# Minibinder design against a Bifidobacterium HTH protein

The target was a DNA binding HTH domain-containing protein from Bifidobacterium.

Target sequence: MDSITTVNLLTTARLGVSHLHTAQMGISMQSMDSMKYSATVAKRVDKALSSAKFSVSEASEKSGIPRVTLTRRLRYPASSPFTVRELHQIAEAIGCDVSEFFVRDKKS

Starting binder: SQRERLFIKAMVAVGEPGYDLTVAEIHDMSEKELIRLLIRYNEDLIEEGIDPEEARRYIEELRAL

All complexes were modelled, and the binding outcomes drawn from them were predictions rather than measurements.

Candidate 1. The E16L variant was predicted to associate far more readily than the starting binder. In the binder's loop, Glu16 had only grazed target Arg85. Leu16 made no steady contact, but binder Asp20 gained a salt bridge to that arginine, perhaps because a competing carboxylate was gone. This design became the baseline.

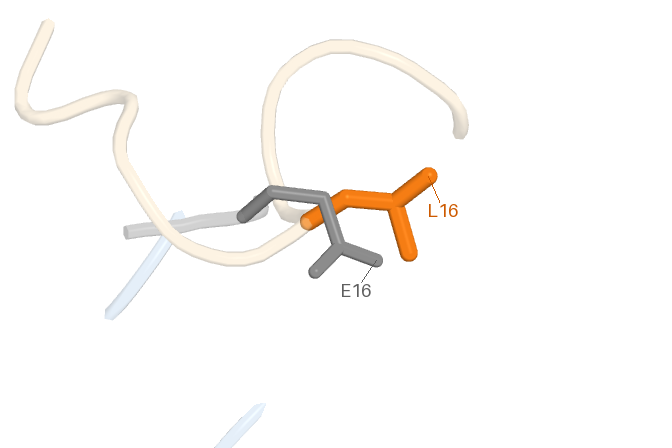
E16L, with the old side chain (gray) overlaid on the new (orange) and no target residue (blue in other close-ups) near enough to draw. Throughout, dashed lines are the polar contacts of just the one model drawn; the text counts only contacts that most of the models share.

Candidate 2. With Y19E and A24Y, predicted affinity sank below the baseline. Loop residue Tyr19 had brushed target Arg85, whereas Glu19 formed a salt bridge with it and backbone hydrogen bonds to target Val84 and Arg85. In helix 2, Tyr24 kept alanine's contact with target Pro81 and added Ser34 and Met35. These gains did not explain the loss, though the pose also shifted.

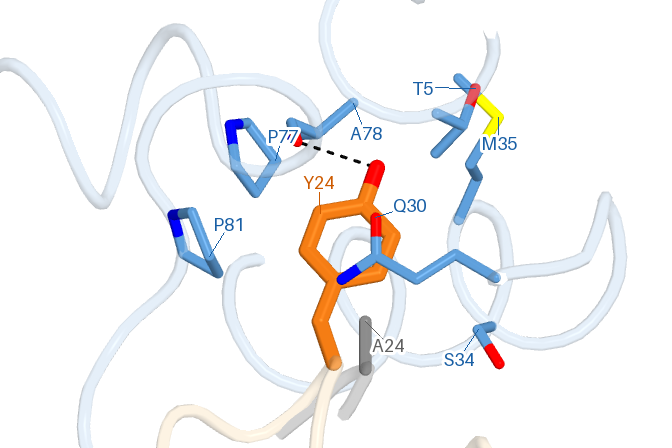
A24Y near target Gln30, Ser34, Met35 and Pro81.

Candidate 3. With E4R, G15A and L37F, the binder was expected to bind more tightly. Position 4 in helix 1 swapped one like-charged target neighbour, Asp105, for another, Arg104. Neither Ala15 in the loop nor Phe37 in helix 3 made steady contact. The benefit may have come from the shifted pose, in which binder Val12 met target His88, and binder Val14 gained packing and a backbone hydrogen bond with target Arg85. All three changes were kept.

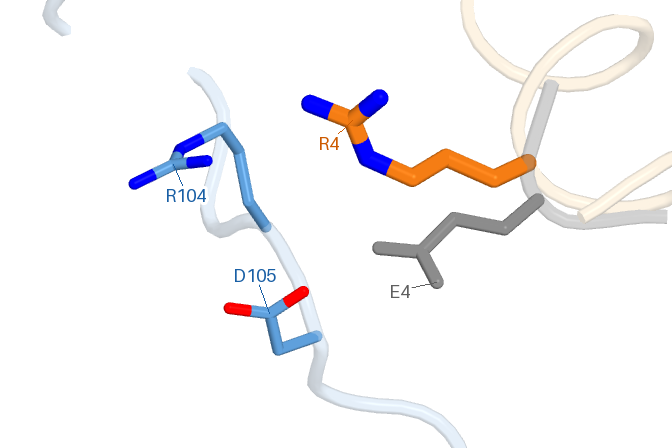
E4R beside target Arg104 and Asp105.

Candidate 4. A13F with D28E was a predicted loser for binding. In helix 2, Glu28 kept aspartate's hydrogen bonds to target Ser31 and Ser34 and added packing, while loop position 13 stayed out of contact. However, binder Val14 lost its hold on target Arg85, and binder Val12 traded packing against target His88 for a backbone hydrogen bond, which may have outweighed the gains.

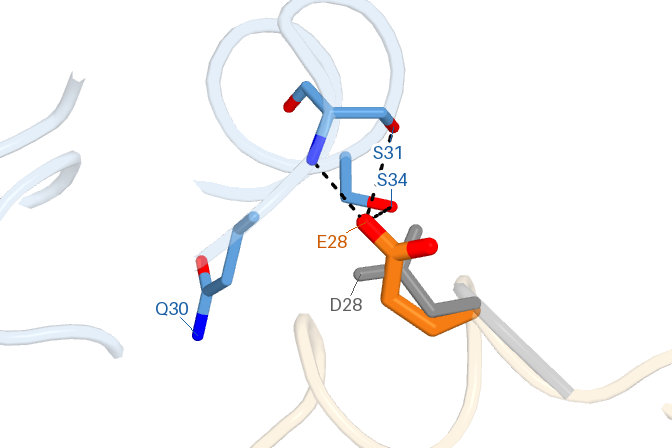
D28E, old overlaid on new, with target Gln30, Ser31 and Ser34.

Candidate 5. Against the baseline, the variant with M11L and Y58R lost heavily on predicted affinity. Met11 in helix 1 had lain against target Val84 and Phe102, but the shorter, branched leucine reached only Phe102 of the two. Binder Val12 also lost its packing against target His88, and binder Val14 parted from target Arg85. Position 58 in helix 4 made no steady contact, so M11L was the likelier cause, though it was not isolated.

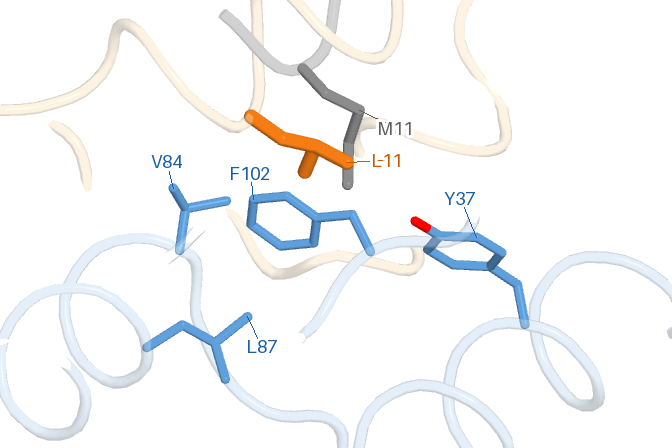
M11L among target Tyr37, Val84, Leu87 and Phe102.

Candidate 6. The loop changes L16K, D20Y and L21F left a far weaker predicted binder. Tyr20 could not replace aspartate's salt bridge to target Arg85, and Lys16 lost leucine's backbone hydrogen bond to the same residue. Phe21 preserved the backbone pairing with target Val84. Removing a negative charge and adding a positive one plausibly made the loop a poor partner for the arginine.

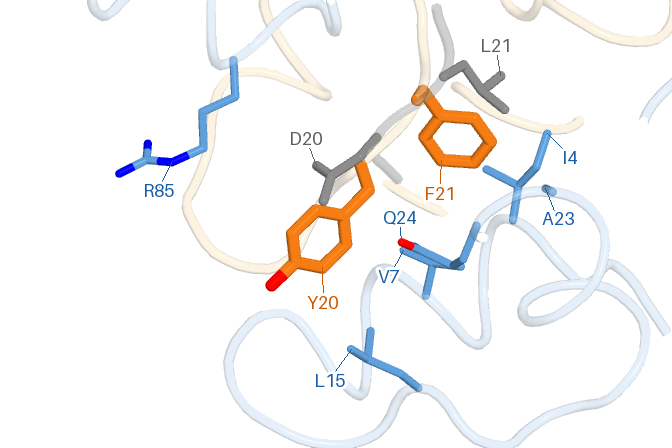
L21F and D20Y, with target residues including Leu15, Gln24 and Arg85.

Candidate 7. The variant with F7L, G18S and E25Y was predicted to associate far less readily than the baseline. Phe7 in helix 1 had rested against target Tyr37, a contact Leu7 lacked. Ser18 in the loop only skimmed target Gly16, and Tyr25 in helix 2 found no steady partner. The binder adopted a different pose altogether, and no single change could be blamed.

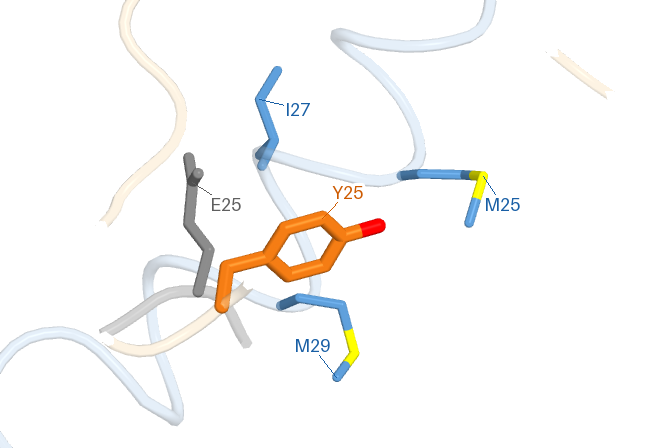
E25Y with target Met25, Ile27 and Met29.

Candidate 8. The F7R variant's computed affinity fell below the baseline. Arg7 gave up phenylalanine's contact with target Tyr37, and binder Met11 moved from target Val84 onto that tyrosine. A flexible, charged side chain was apparently a poor substitute for a flat hydrophobic ring.

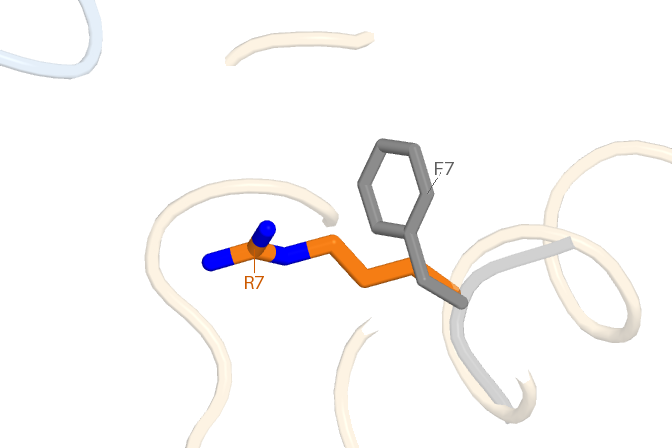
F7R, old overlaid on new, with no target residue close enough to draw.

Candidate 9. With L16D, the binder was expected to bind much less tightly. Binder residues 14 and 16 both lost their backbone hydrogen bonds to target Arg85, and binder Ala15 replaced Val12 against target His88. Although aspartate might seem a natural partner for arginine, the two hardly met. With glutamate also inferior to leucine here, the loop seemed to sit better with a nonpolar residue at position 16.

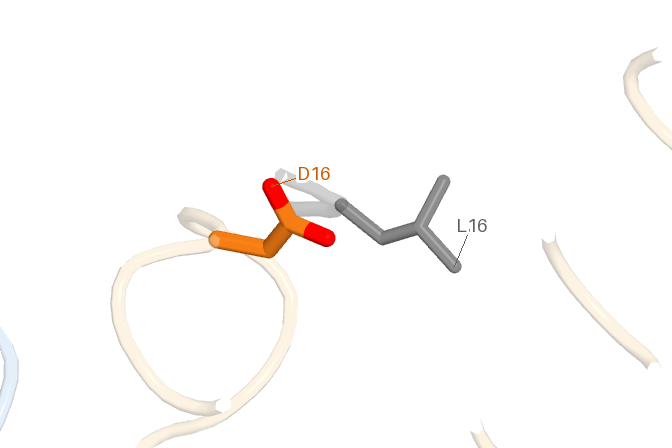
L16D, old overlaid on new, with no target residue within drawing range.

Candidate 10. F7Y came out as a loser for predicted binding. Tyr7 hydrogen-bonded to target Tyr37, where phenylalanine had packed against it. Binder Asp20 gained contacts with target Thr83 but lost its salt bridge to target Arg85. The hydroxyl's new bond probably did not repay the lost packing and charge pairing.

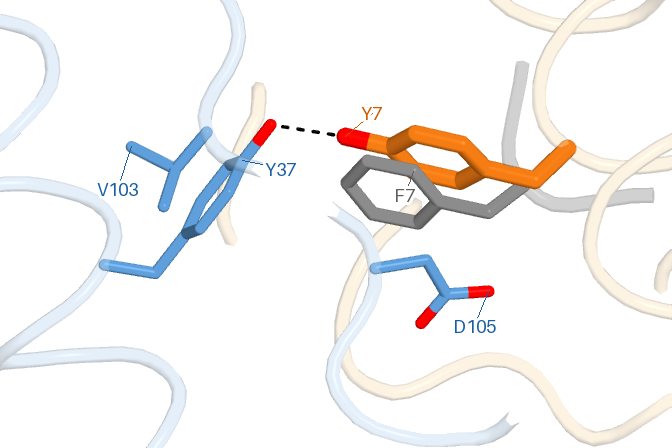
F7Y with target Tyr37, Val103 and Asp105.

Candidate 11. Against the baseline, the variant with K9E and M11L lost by a wide margin on modelled affinity. Position 9 in helix 1 had no steady contact before or after. Leu11 again failed to reach target Val84, and binder Val14 and Leu16 lost their backbone hydrogen bonds to target Arg85. The recurrence suggested that methionine's reach helped seat the adjoining loop.

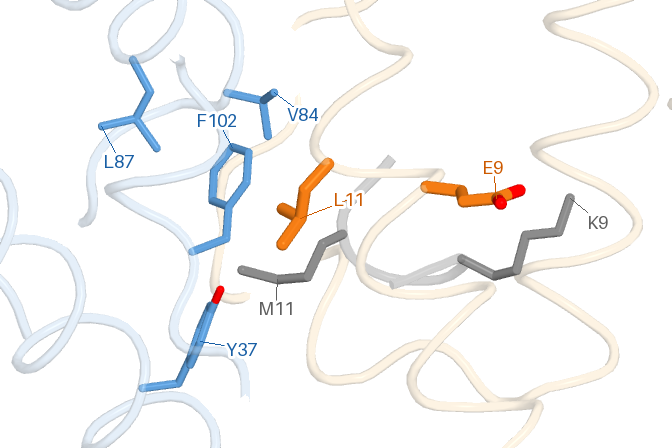
M11L and K9E, with target Tyr37, Val84, Leu87 and Phe102.

Candidate 12. Q2R and D28E made the design a stronger predicted binder. Position 2 in helix 1 remained out of contact. Glu28, one methylene longer than aspartate, retained the hydrogen bonds to target Ser31 and Ser34 while packing against both and Gln30. Binder Asp20 gained hydrogen bonds to target Thr83 and the Arg85 backbone. D28E had also appeared in the weaker candidate 4, so credit belonged to the pair, and both changes entered the baseline.

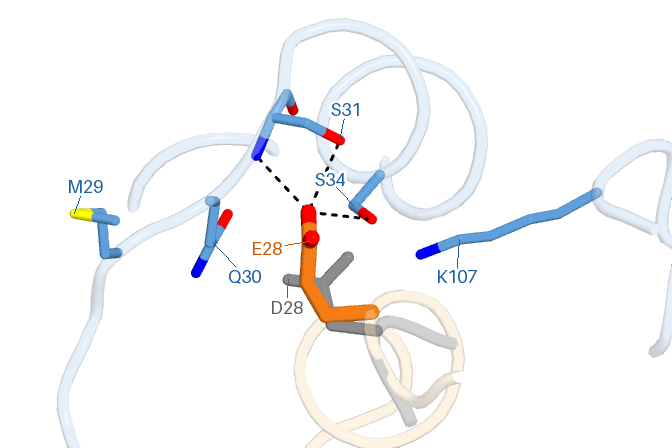
D28E with target Met29, Gln30, Ser31, Ser34 and Lys107.

Candidate 13. The variant with M11L, P17R and E54R was predicted to associate far less readily than the new baseline. Leu11 touched target Tyr37 and Phe102 but lost Val84 and the backbone hydrogen bond to His88. Neither Arg17 in the loop nor Arg54 in helix 4 made steady contact. Removing proline may also have loosened the loop, where Val14 lost its hydrogen bond to target Arg85.

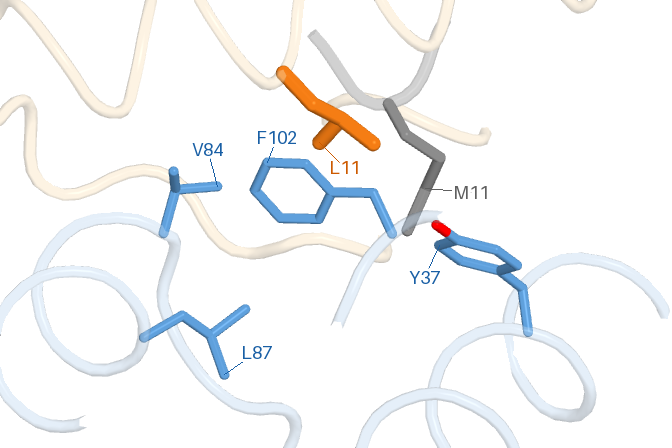
M11L beside target Tyr37, Val84, Leu87 and Phe102.

Candidate 14. With A13F, N42A and E48R, predicted affinity dropped below the baseline. None of these loop and helix 3 positions held a steady contact before or after, so the effect was presumably indirect. As in candidate 4, which shared A13F, binder Val12 lost its packing against target His88 and binder Val14 lost its hydrogen bond to target Arg85.

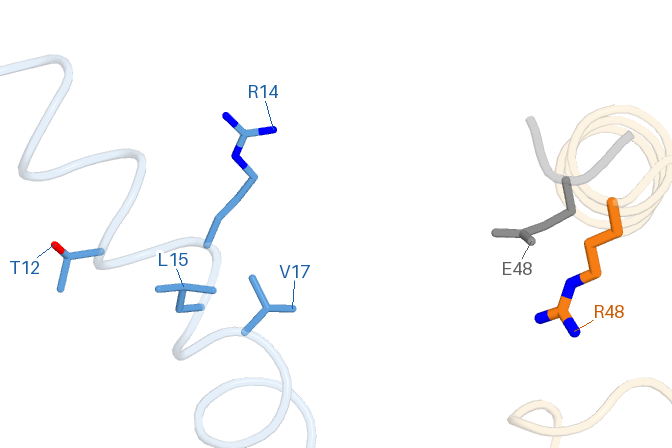
E48R with target Thr12, Arg14, Leu15 and Val17.

Candidate 15. With R40Q, the binder was expected to bind about as tightly as the baseline. Arg40 in helix 3 had no steady partner and Gln40 merely brushed target Arg14, consistent with a peripheral position. Binder Asp20 lost its hydrogen bond to the backbone of target Arg85 at no evident cost. The change was not kept.

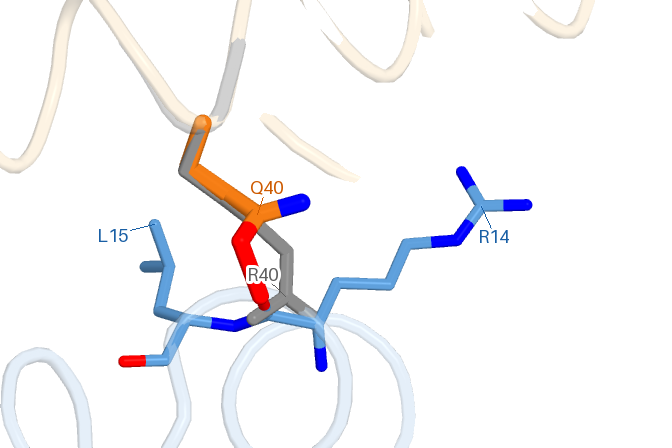
R40Q, old overlaid on new, with target Arg14 and Leu15.

Candidate 16. L6I with N42A was a heavy loser for predicted binding. In helix 1, Ile6 gained only a glancing contact with target Val103, and position 42 still had none. Yet binder Val14 and Leu16 lost their backbone hydrogen bonds to target Arg85. A beta-branched isoleucine can disturb a helix, but the local contacts did not explain so large a loss.

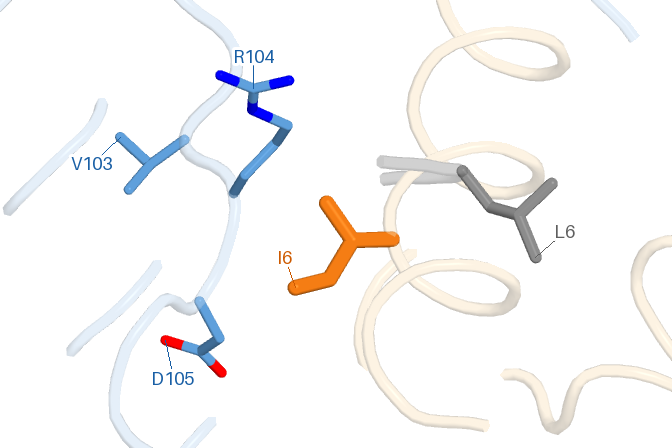
L6I near target Val103, Arg104 and Asp105.

The best design overall was candidate 12, which carried Q2R, E4R, G15A, E16L, D28E and L37F. It was predicted to bind far better than the starting binder, and its interface was modelled with confidence.

Final binder: SRRRRLFIKAMVAVALPGYDLTVAEIHEMSEKELIRFLIRYNEDLIEEGIDPEEARRYIEELRAL

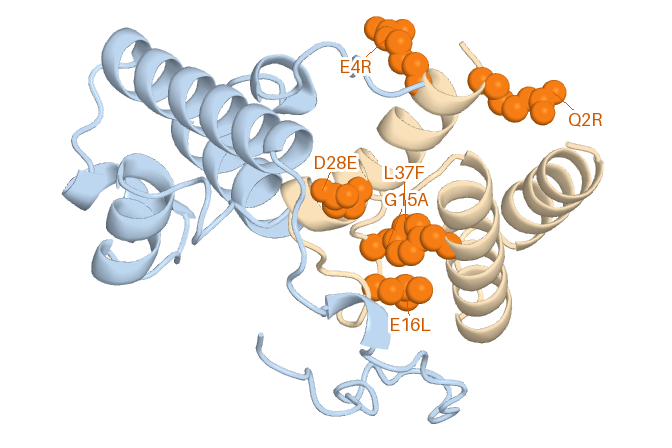
The whole final complex, with the target pale blue, the binder pale orange and side chains that differ from the start as orange spheres.

The predictions favored a hydrophobic face on binder helix 1, with phenylalanine at 7 against target Tyr37, a long, unbranched methionine at 11 across target Val84 and Phe102, and valine at 12 against target His88. They also favored a loop held along target Thr83 to Arg85 by nonpolar Val14 and Leu16, acidic Asp20 and the backbone of Leu21. In helix 2, the best design used Glu28 to hydrogen-bond with target Ser31 and Ser34. Binder Val23 and His27 packed around target Tyr37, though neither was varied.

The predictions disfavored arginine or tyrosine at binder position 7 and acidic residues at 16. Designs containing M11L, A13F or N42A also consistently fared worse, although these changes were never tried alone. The most common warning sign was a loop that lost its backbone hydrogen bonds to target Arg85, even when the changes lay elsewhere.